# A nanobody against a lipocalin-like domain-containing protein

This site on a lipocalin-like domain-containing protein poses a problem of mixed chemistry. Its strands and loops place tyrosine rings and aliphatic side chains among lysines and acidic residues, so a binder has to cover nonpolar surface while accommodating nearby charges. All structures and binding effects described here are inferred by computation, not observed experimentally.

Target sequence: MKNAIMLLVLALFATSVHSQSLTQKDLTGTWLVTNVENSSSNLKMATAMKNAIINLYADNSFEIKEKQDDGTYSYKTTTNKNATWSYNPSTQTISTTRSKMTLKVSQSGGKTYFADADSGLKFEVTKPI

Starting nanobody: EVQLVESGGGLVQAGGSLRLSCAASGRTSSIYEMGWFRQAPGKERTFVARIFRGVDNTYYADSVKGRFTISRDNAKNTVYLQMNSLKPEDTAIYYCAAESASKDQPPYAYWGQGTQVTVSS

A model of the two together, with the target as the first chain:
Amino acid sequence: MKNAIMLLVLALFATSVHSQSLTQKDLTGTWLVTNVENSSSNLKMATAMKNAIINLYADNSFEIKEKQDDGTYSYKTTTNKNATWSYNPSTQTISTTRSKMTLKVSQSGGKTYFADADSGLKFEVTKPI
Amino acid sequence: EVQLVESGGGLVQAGGSLRLSCAASGRTSSIYEMGWFRQAPGKERTFVARIFRGVDNTYYADSVKGRFTISRDNAKNTVYLQMNSLKPEDTAIYYCAAESASKDQPPYAYWGQGTQVTVSS
């Protein structure tokens, strides 16, 4: 009983520590949006972002590729070519330029989330590489 | 540079099966997605299926759902398309394509030369 409770608490604490310890290096790369929560907050954007690619490049350029539903090409870049990203690890917040996105990063249940303050949408994301 | 080579096409009777392969070579480390497209004579090229390299996430065109299965072998840099219950309307040149994580790449920057699939009635 006592050991099982201690292990449960350690597992929860370790999960919280990992979500608070994400670095810019951890975030750099290509992210796939696998699910969109709170989609009623902006249904058009939620539909566009399902299966979208969010690229957080090492040179701080920022790119979103949205899936086309016409069957010919899978993705279209929708962000300004000169958009950039930056990350504040103290607030776990990705800020962007030339875009309205401000993404709060969190981890829960082994999954990573980017919550967009402007739209109210919460993107479940994973690195597909 | 990435090269994609398709194989496994051929002539098959309606109701039959074929398995296509697409082998990727060259600078493949940035490839995060591979997929299949097809083009029937006189028609535009259309999406068939795609799979991510690092996650189990597949997507199918409605016309092939339940009949076609896309899979991968990352050790061989190869994707497969298992095509079951084939219909004459599946007749097309099947193209493999790949999506790269490289900055400012157009969508599906890499394409194979295609493999012919012909389904006889």

Numbering is sequential along each chain and follows no antibody scheme. Each candidate is built from and compared with the baseline, the best design so far.

## Polar contacts of CDR1 and CDR3

With serine in place of Glu33 on the binder, predicted binding is down from the starting baseline. The glutamate hydrogen-bonds to target Tyr75, which serine is probably too short to reach. The candidate has no reliable bound structure to confirm this, and the edit is dropped.

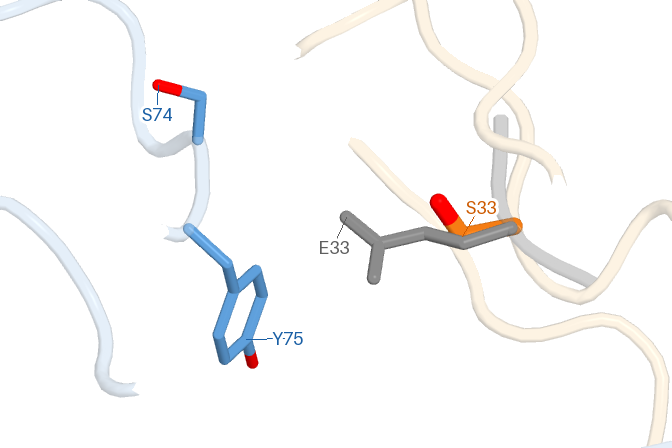
Serine in place of Glu33 near target Ser74 and Tyr75, with the old side chain gray, the new one orange and target residues blue. Here and below, any dashes link polar atoms that lie close in one sampled model; the discussion ignores those that don't recur across predictions.

The candidate with aspartate in place of Glu99 is predicted to have lower affinity. Binder Glu99 forms a salt bridge with target Lys65. Aspartate keeps the charge but is one methylene shorter, which suggests that reach matters, although the new complex cannot be modelled with confidence. Glu99 stays.

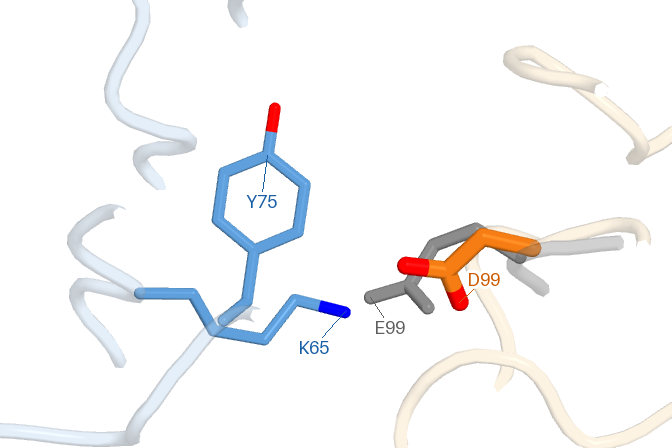
Aspartate in place of Glu99, with target Lys65 and Tyr75.

With glutamine in place of Lys103, the binder's modelled hold is far looser than the baseline's. The lysine lies against target Tyr57 and Ser61, hydrogen-bonds to that serine and pairs with target Asp59. Glutamine is shorter and uncharged, and either difference could explain the loss. No dependable pose emerges, and the lysine is kept.

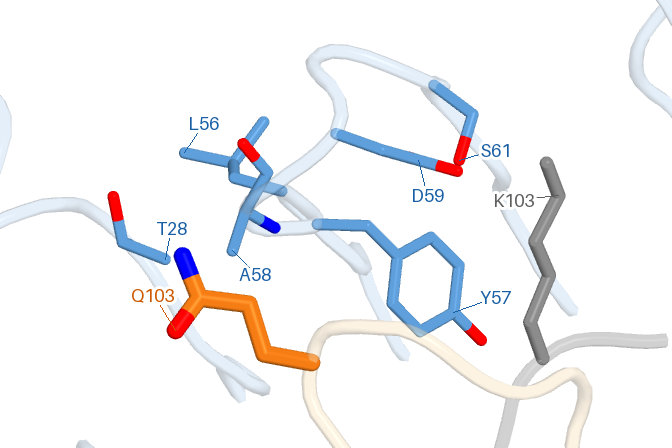
Glutamine in place of Lys103, overlaid on the baseline pose near target Tyr57, Asp59 and Ser61.

## Around the target's tyrosines and C-terminal tail

Phenylalanine in place of Tyr59 yields a binder expected to grip about as firmly as the baseline. The tyrosine rests against target Lys67, whereas phenylalanine meets target Tyr73. The hydroxyl appears to contribute little, but removing it brings no clear gain, so the baseline stands.

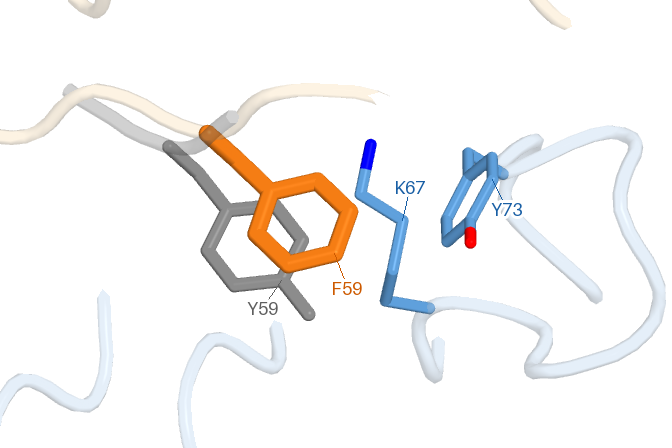
Phenylalanine in place of Tyr59, with target Lys67 and Tyr73.

Together, phenylalanine in place of Tyr32, leucine in place of Glu33, arginine in place of Ser102 and alanine in place of Gln105 are predicted to be favorable for binding. Binder Phe32 still covers target Ile53, Pro128 and Ile129, while the contact with target Thr30 passes to binder Ala101. Leucine trades the hydrogen bond to target Tyr75 for nonpolar packing against it. Binder positions 102 and 105 only graze target Tyr57 and Lys65, respectively, before and after. A more hydrophobic CDR1 plausibly suits this patch, though no single edit can be credited here. All four enter the baseline.

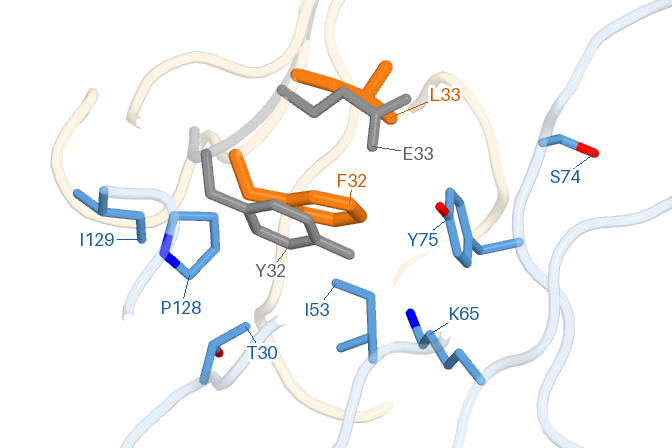
Phenylalanine in place of Tyr32 and leucine in place of Glu33, with target Thr30, Ile53, Tyr75, Pro128 and Ile129.

With isoleucine in place of Ser29, glutamine in place of Arg50, threonine in place of Phe52 and glutamine in place of Gly54, computed binding is sharply down. In the baseline, Ser29 just brushes target Ile129, Arg50 packs and hydrogen-bonds with target Tyr73, Phe52 covers target Leu32 and Tyr75, and Gly54 bonds backbone to backbone with target Pro128. Losing the phenyl ring may be costly, but the candidate cannot be placed reliably and the four effects cannot be separated. None is kept.

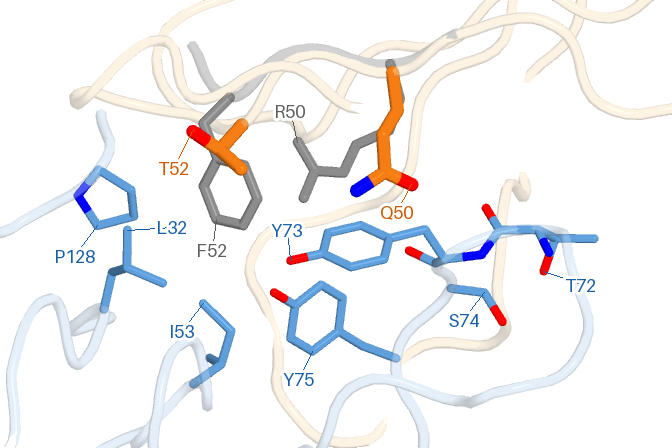
Threonine in place of Phe52 and glutamine in place of Arg50, overlaid on the baseline pose near target Leu32, Tyr73 and Tyr75.

Asparagine in place of Gly54 is predicted to be strongly affinity-enhancing. The backbone hydrogen bond to target Pro128 survives, and the new side chain lies against Pro128 and Ile129 while hydrogen-bonding to the latter's backbone. It likely secures the target's tail in a way glycine cannot. Elsewhere, binder Glu99 gains packing with target Tyr75, and binder Ala101 and Lys103 gain backbone hydrogen bonds to target Asn55 and Tyr57, respectively. The salt bridge to target Asp59 is lost. This candidate becomes the baseline.

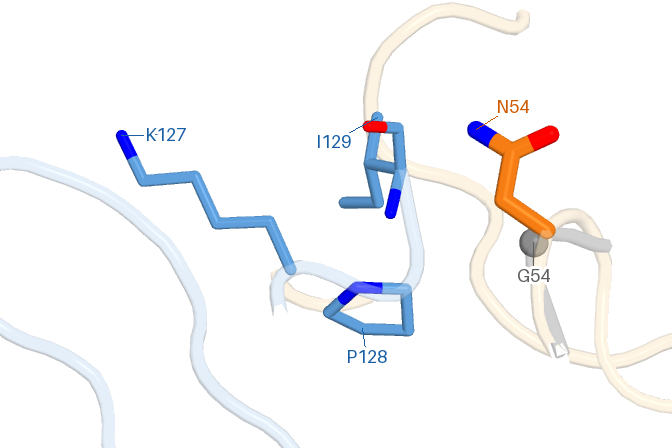
Asparagine in place of Gly54, with target Lys127, Pro128 and Ile129.

## CDR3 and the edge of CDR1

With leucine in place of Glu99, aspartate in place of Arg102, threonine in place of Lys103 and phenylalanine in place of Tyr108, the predicted hold is much looser. The edits remove groups that hydrogen-bond to the target: Glu99 to the backbone of Tyr75, Lys103 to Ser61, and Tyr108 to the backbone of Thr72 and Tyr73. Binder Arg102 has only marginal contacts. Lost bonds or lost positive charge could be responsible, but no trustworthy pose is available to decide. The baseline is unchanged.

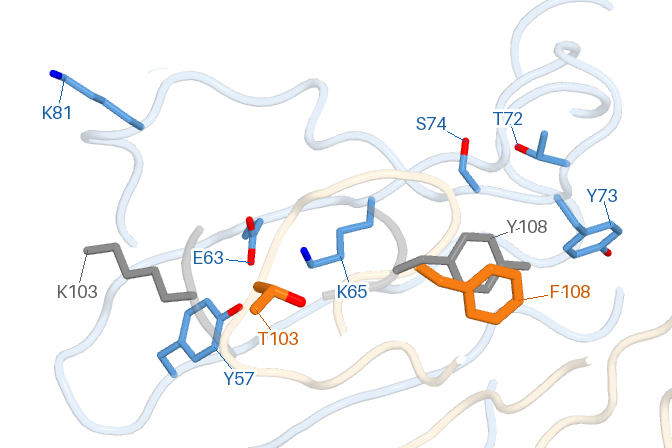
Threonine in place of Lys103 and phenylalanine in place of Tyr108, overlaid on the baseline pose near target Tyr57, Thr72, Tyr73 and Ser74.

Proline in place of Ser30 yields a binder modelled to grip far less firmly. Both residues scarcely reach target Ile129, so local contacts do not explain the result. Proline may constrain CDR1 and shift the wider interface, since binder Ala101 and Ala105 lose their backbone hydrogen bonds to target Asn55 and Lys65. Some new packing appears elsewhere, but the serine stays.

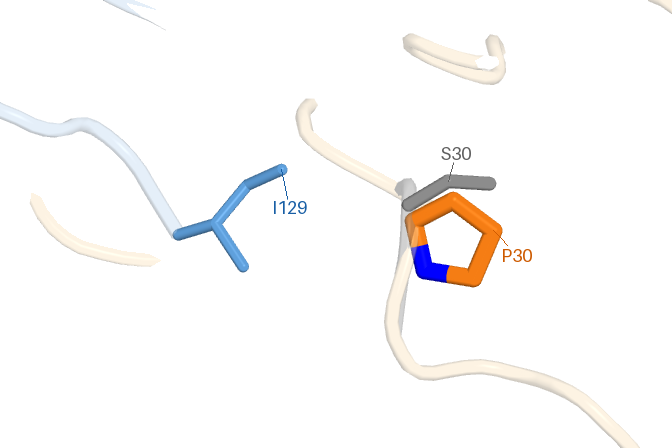
Proline in place of Ser30, with target Ile129.

Lysine in place of Ala105 is computed to be highly unfavorable for binding. The alanine's backbone hydrogen-bonds to target Lys65, whereas the new lysine hardly meets that residue. Repulsion between the two positive side chains, or simply the added bulk, may displace the loop. Alanine is retained.

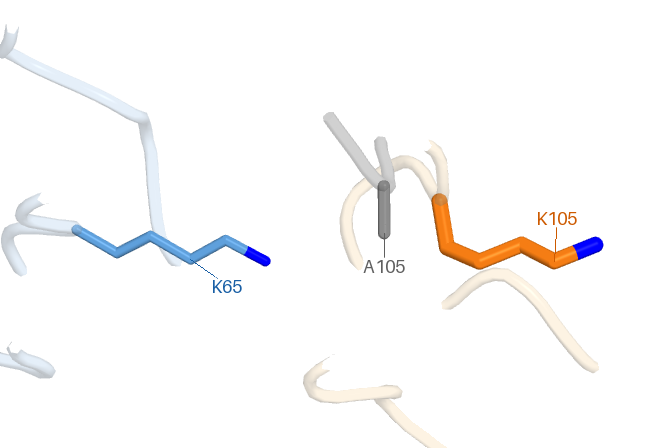
Lysine in place of Ala105, with target Lys65.

With aspartate in place of Lys103, predicted binding is far down. The baseline lysine lies along target Tyr57 and Ser61, bonding to the first through its backbone and the second through its side chain. The candidate's pose is uncertain, but a short acid seems poorly suited to the neighborhood of target Asp59 and Glu63. The edit is discarded.

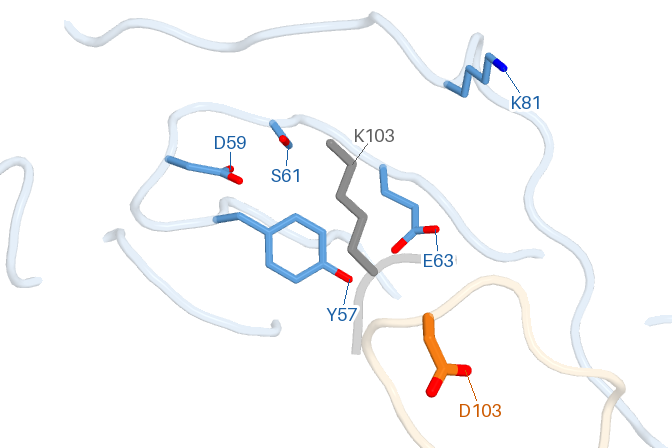
Aspartate in place of Lys103, with target Tyr57, Asp59, Ser61 and Glu63.

Asparagine in place of Lys103 is predicted to be strongly affinity-lowering. It keeps the backbone bond and packing with target Tyr57 and touches target Glu63, but loses both contacts with target Ser61. Avoiding a negative charge is apparently not enough here, and the lysine remains.

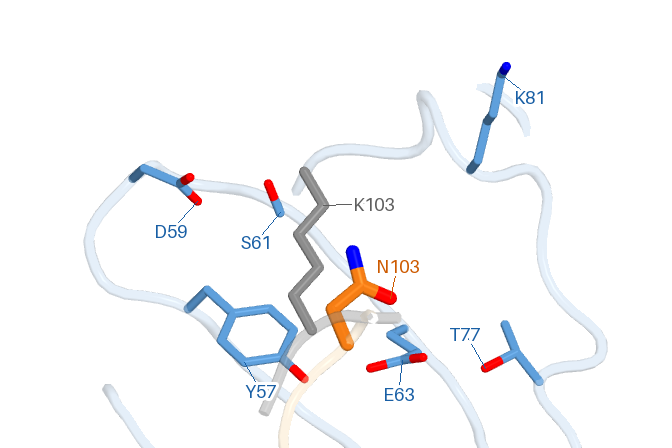
Asparagine in place of Lys103, with target Tyr57, Ser61 and Glu63.

With glutamate in place of Lys103, the expected hold is far looser than the baseline's. Contacts with target Tyr57 and Ser61 give way to a backbone hydrogen bond to target Lys65, and binder Asn54 loses its bond to target Ile129. Taken together, the replacements suggest that this position needs length and positive charge, even without a direct salt bridge. The baseline keeps its lysine.

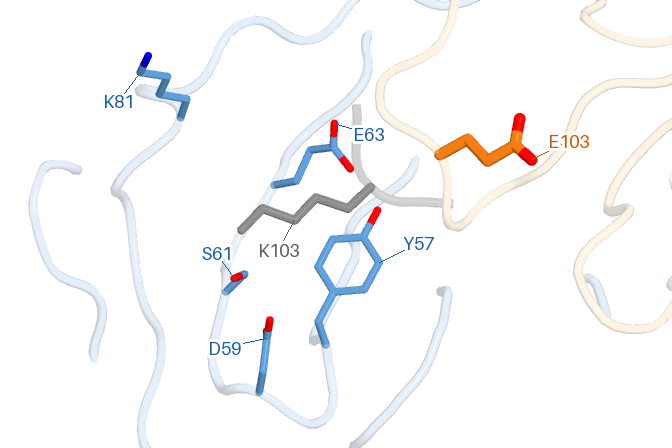
Glutamate in place of Lys103, with target Tyr57, Asp59, Ser61 and Glu63.

## The surface around target Tyr73 and Tyr75

Arginine in place of Ser29, isoleucine in place of Leu33, serine in place of Arg53 and phenylalanine in place of Tyr59 yield a binder predicted to grip much less firmly. Binder position 29 stays peripheral, position 33 shifts from target Tyr73 to Tyr75, and position 59 stays against target Tyr73. The new serine bonds to the backbone of target Pro128, which Arg53 only skims. Other contacts appear too, including the salt bridge to target Asp59, but target Tyr75 loses its packing with binder Phe32 and its bond to binder Glu99. These losses may outweigh the gains, though the responsible edit is unclear. All four are dropped.

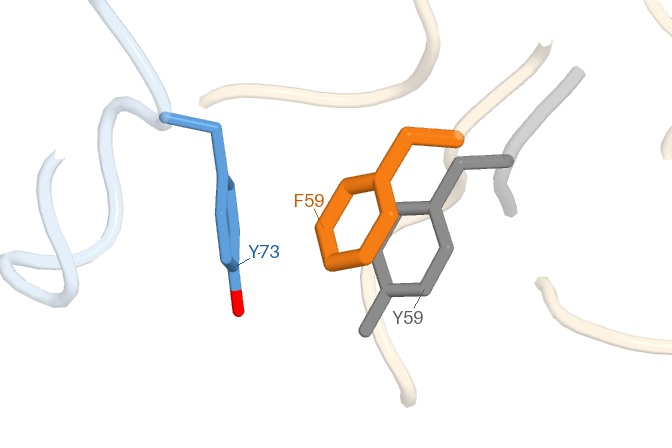
Phenylalanine in place of Tyr59, with target Tyr73.

Isoleucine in place of Tyr59 is favorable for modelled binding. Both side chains rest against target Tyr73, but with isoleucine, binder Arg50 and Tyr108 ease away from that residue. Meanwhile binder Leu33 gains packing with target Tyr75, and binder Phe52 with target Pro128. Since phenylalanine alone makes little difference in the starting design, the smaller, branched shape may be what lets the surfaces settle. The edit joins the baseline.

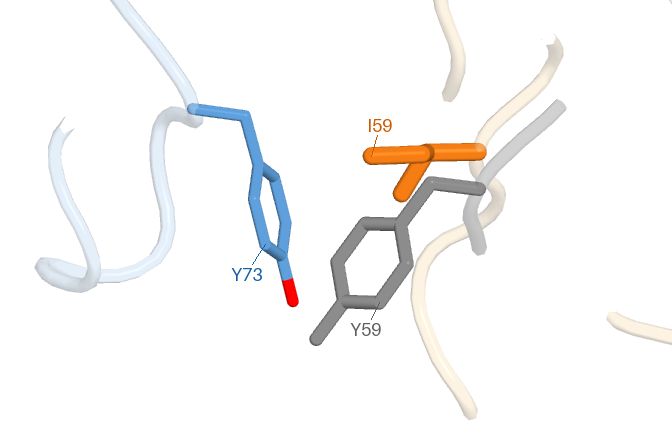
Isoleucine in place of Tyr59, with target Tyr73.

With glutamate in place of Leu33, restoring the starting residue, computed binding is steeply down. Leucine's packing against target Tyr75 is replaced by a hydrogen bond to it, a salt bridge with target Lys67 and contact with target Tyr73. However, binder Phe52 loses target Tyr75 and Pro128, and binder Phe47 loses target Thr72. The new polar bonds probably fail to repay the lost packing and the cost of stripping water from a carboxylate. Leucine stays.

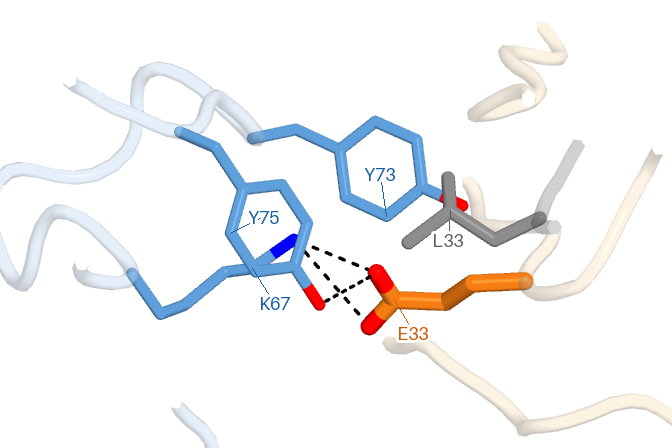
Glutamate in place of Leu33, with target Lys67, Tyr73 and Tyr75.

The candidate with phenylalanine in place of Arg50, tyrosine in place of Phe52, proline in place of Asn54 and asparagine in place of Asp104 has much lower predicted affinity. In the baseline, Arg50 makes only glancing contacts, Phe52 spans target Leu32, Tyr75 and Pro128, and Asn54 holds the target's tail. Binder Asp104 bonds through its backbone to target Glu63 despite their like charges. Proline lacks both a backbone NH and asparagine's amide, making it one plausible cause, but no credible pose emerges and no edit is isolated. None is carried forward.

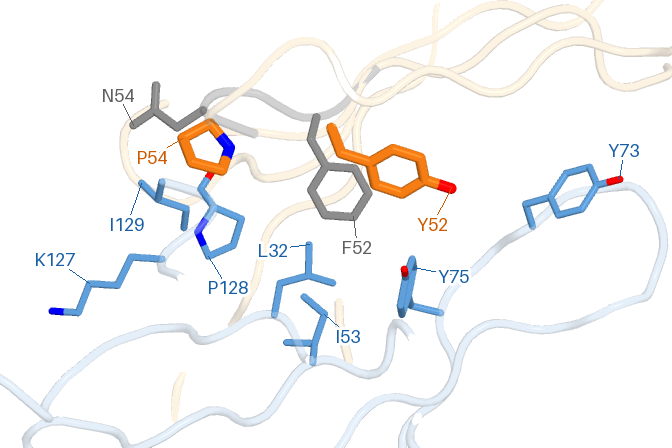
Tyrosine in place of Phe52 and proline in place of Asn54, overlaid on the baseline pose near target Leu32, Tyr75, Pro128 and Ile129.

## The whole interface

The best design carries Phe32, Leu33, Asn54, Ile59, Arg102 and Ala105. It is predicted to bind far better than the starting nanobody, and its interface is modelled with confidence.

Final sequence: EVQLVESGGGLVQAGGSLRLSCAASGRTSSIFLMGWFRQAPGKERTFVARIFRNVDNTIYADSVKGRFTISRDNAKNTVYLQMNSLKPEDTAIYYCAAESARKDAPPYAYWGQGTQVTVSS

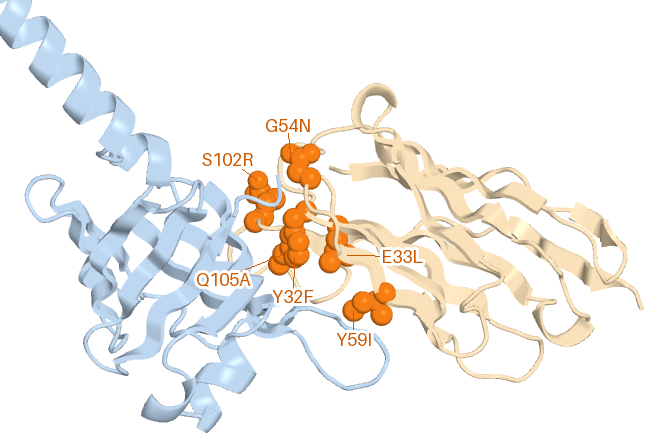
The final complex, with the target pale blue, the binder pale orange and side chains that differ from the start as orange spheres.

The predictions favor nonpolar cover for target Leu32, Ile53, Tyr73 and Tyr75. Binder Phe32, Leu33, Phe52, Val55 and Ile59 supply it, with framework Phe37 and Phe47 against target Thr72. They also favor well-placed polar groups on the binder: asparagine at 54 for the target's tail, lysine at 103 beside target Tyr57 and Ser61, and glutamate's reach at 99. Backbone hydrogen bonds from binder residues 101 and 103 to 105 tie CDR3 to the target's strands, while binder Tyr108 meets the target's Thr72 loop.

The predictions argue against serine or glutamate at binder position 33, proline at 30, lysine at 105, and acids or amides at 103. They also caution against gaining a salt bridge at the expense of existing packing.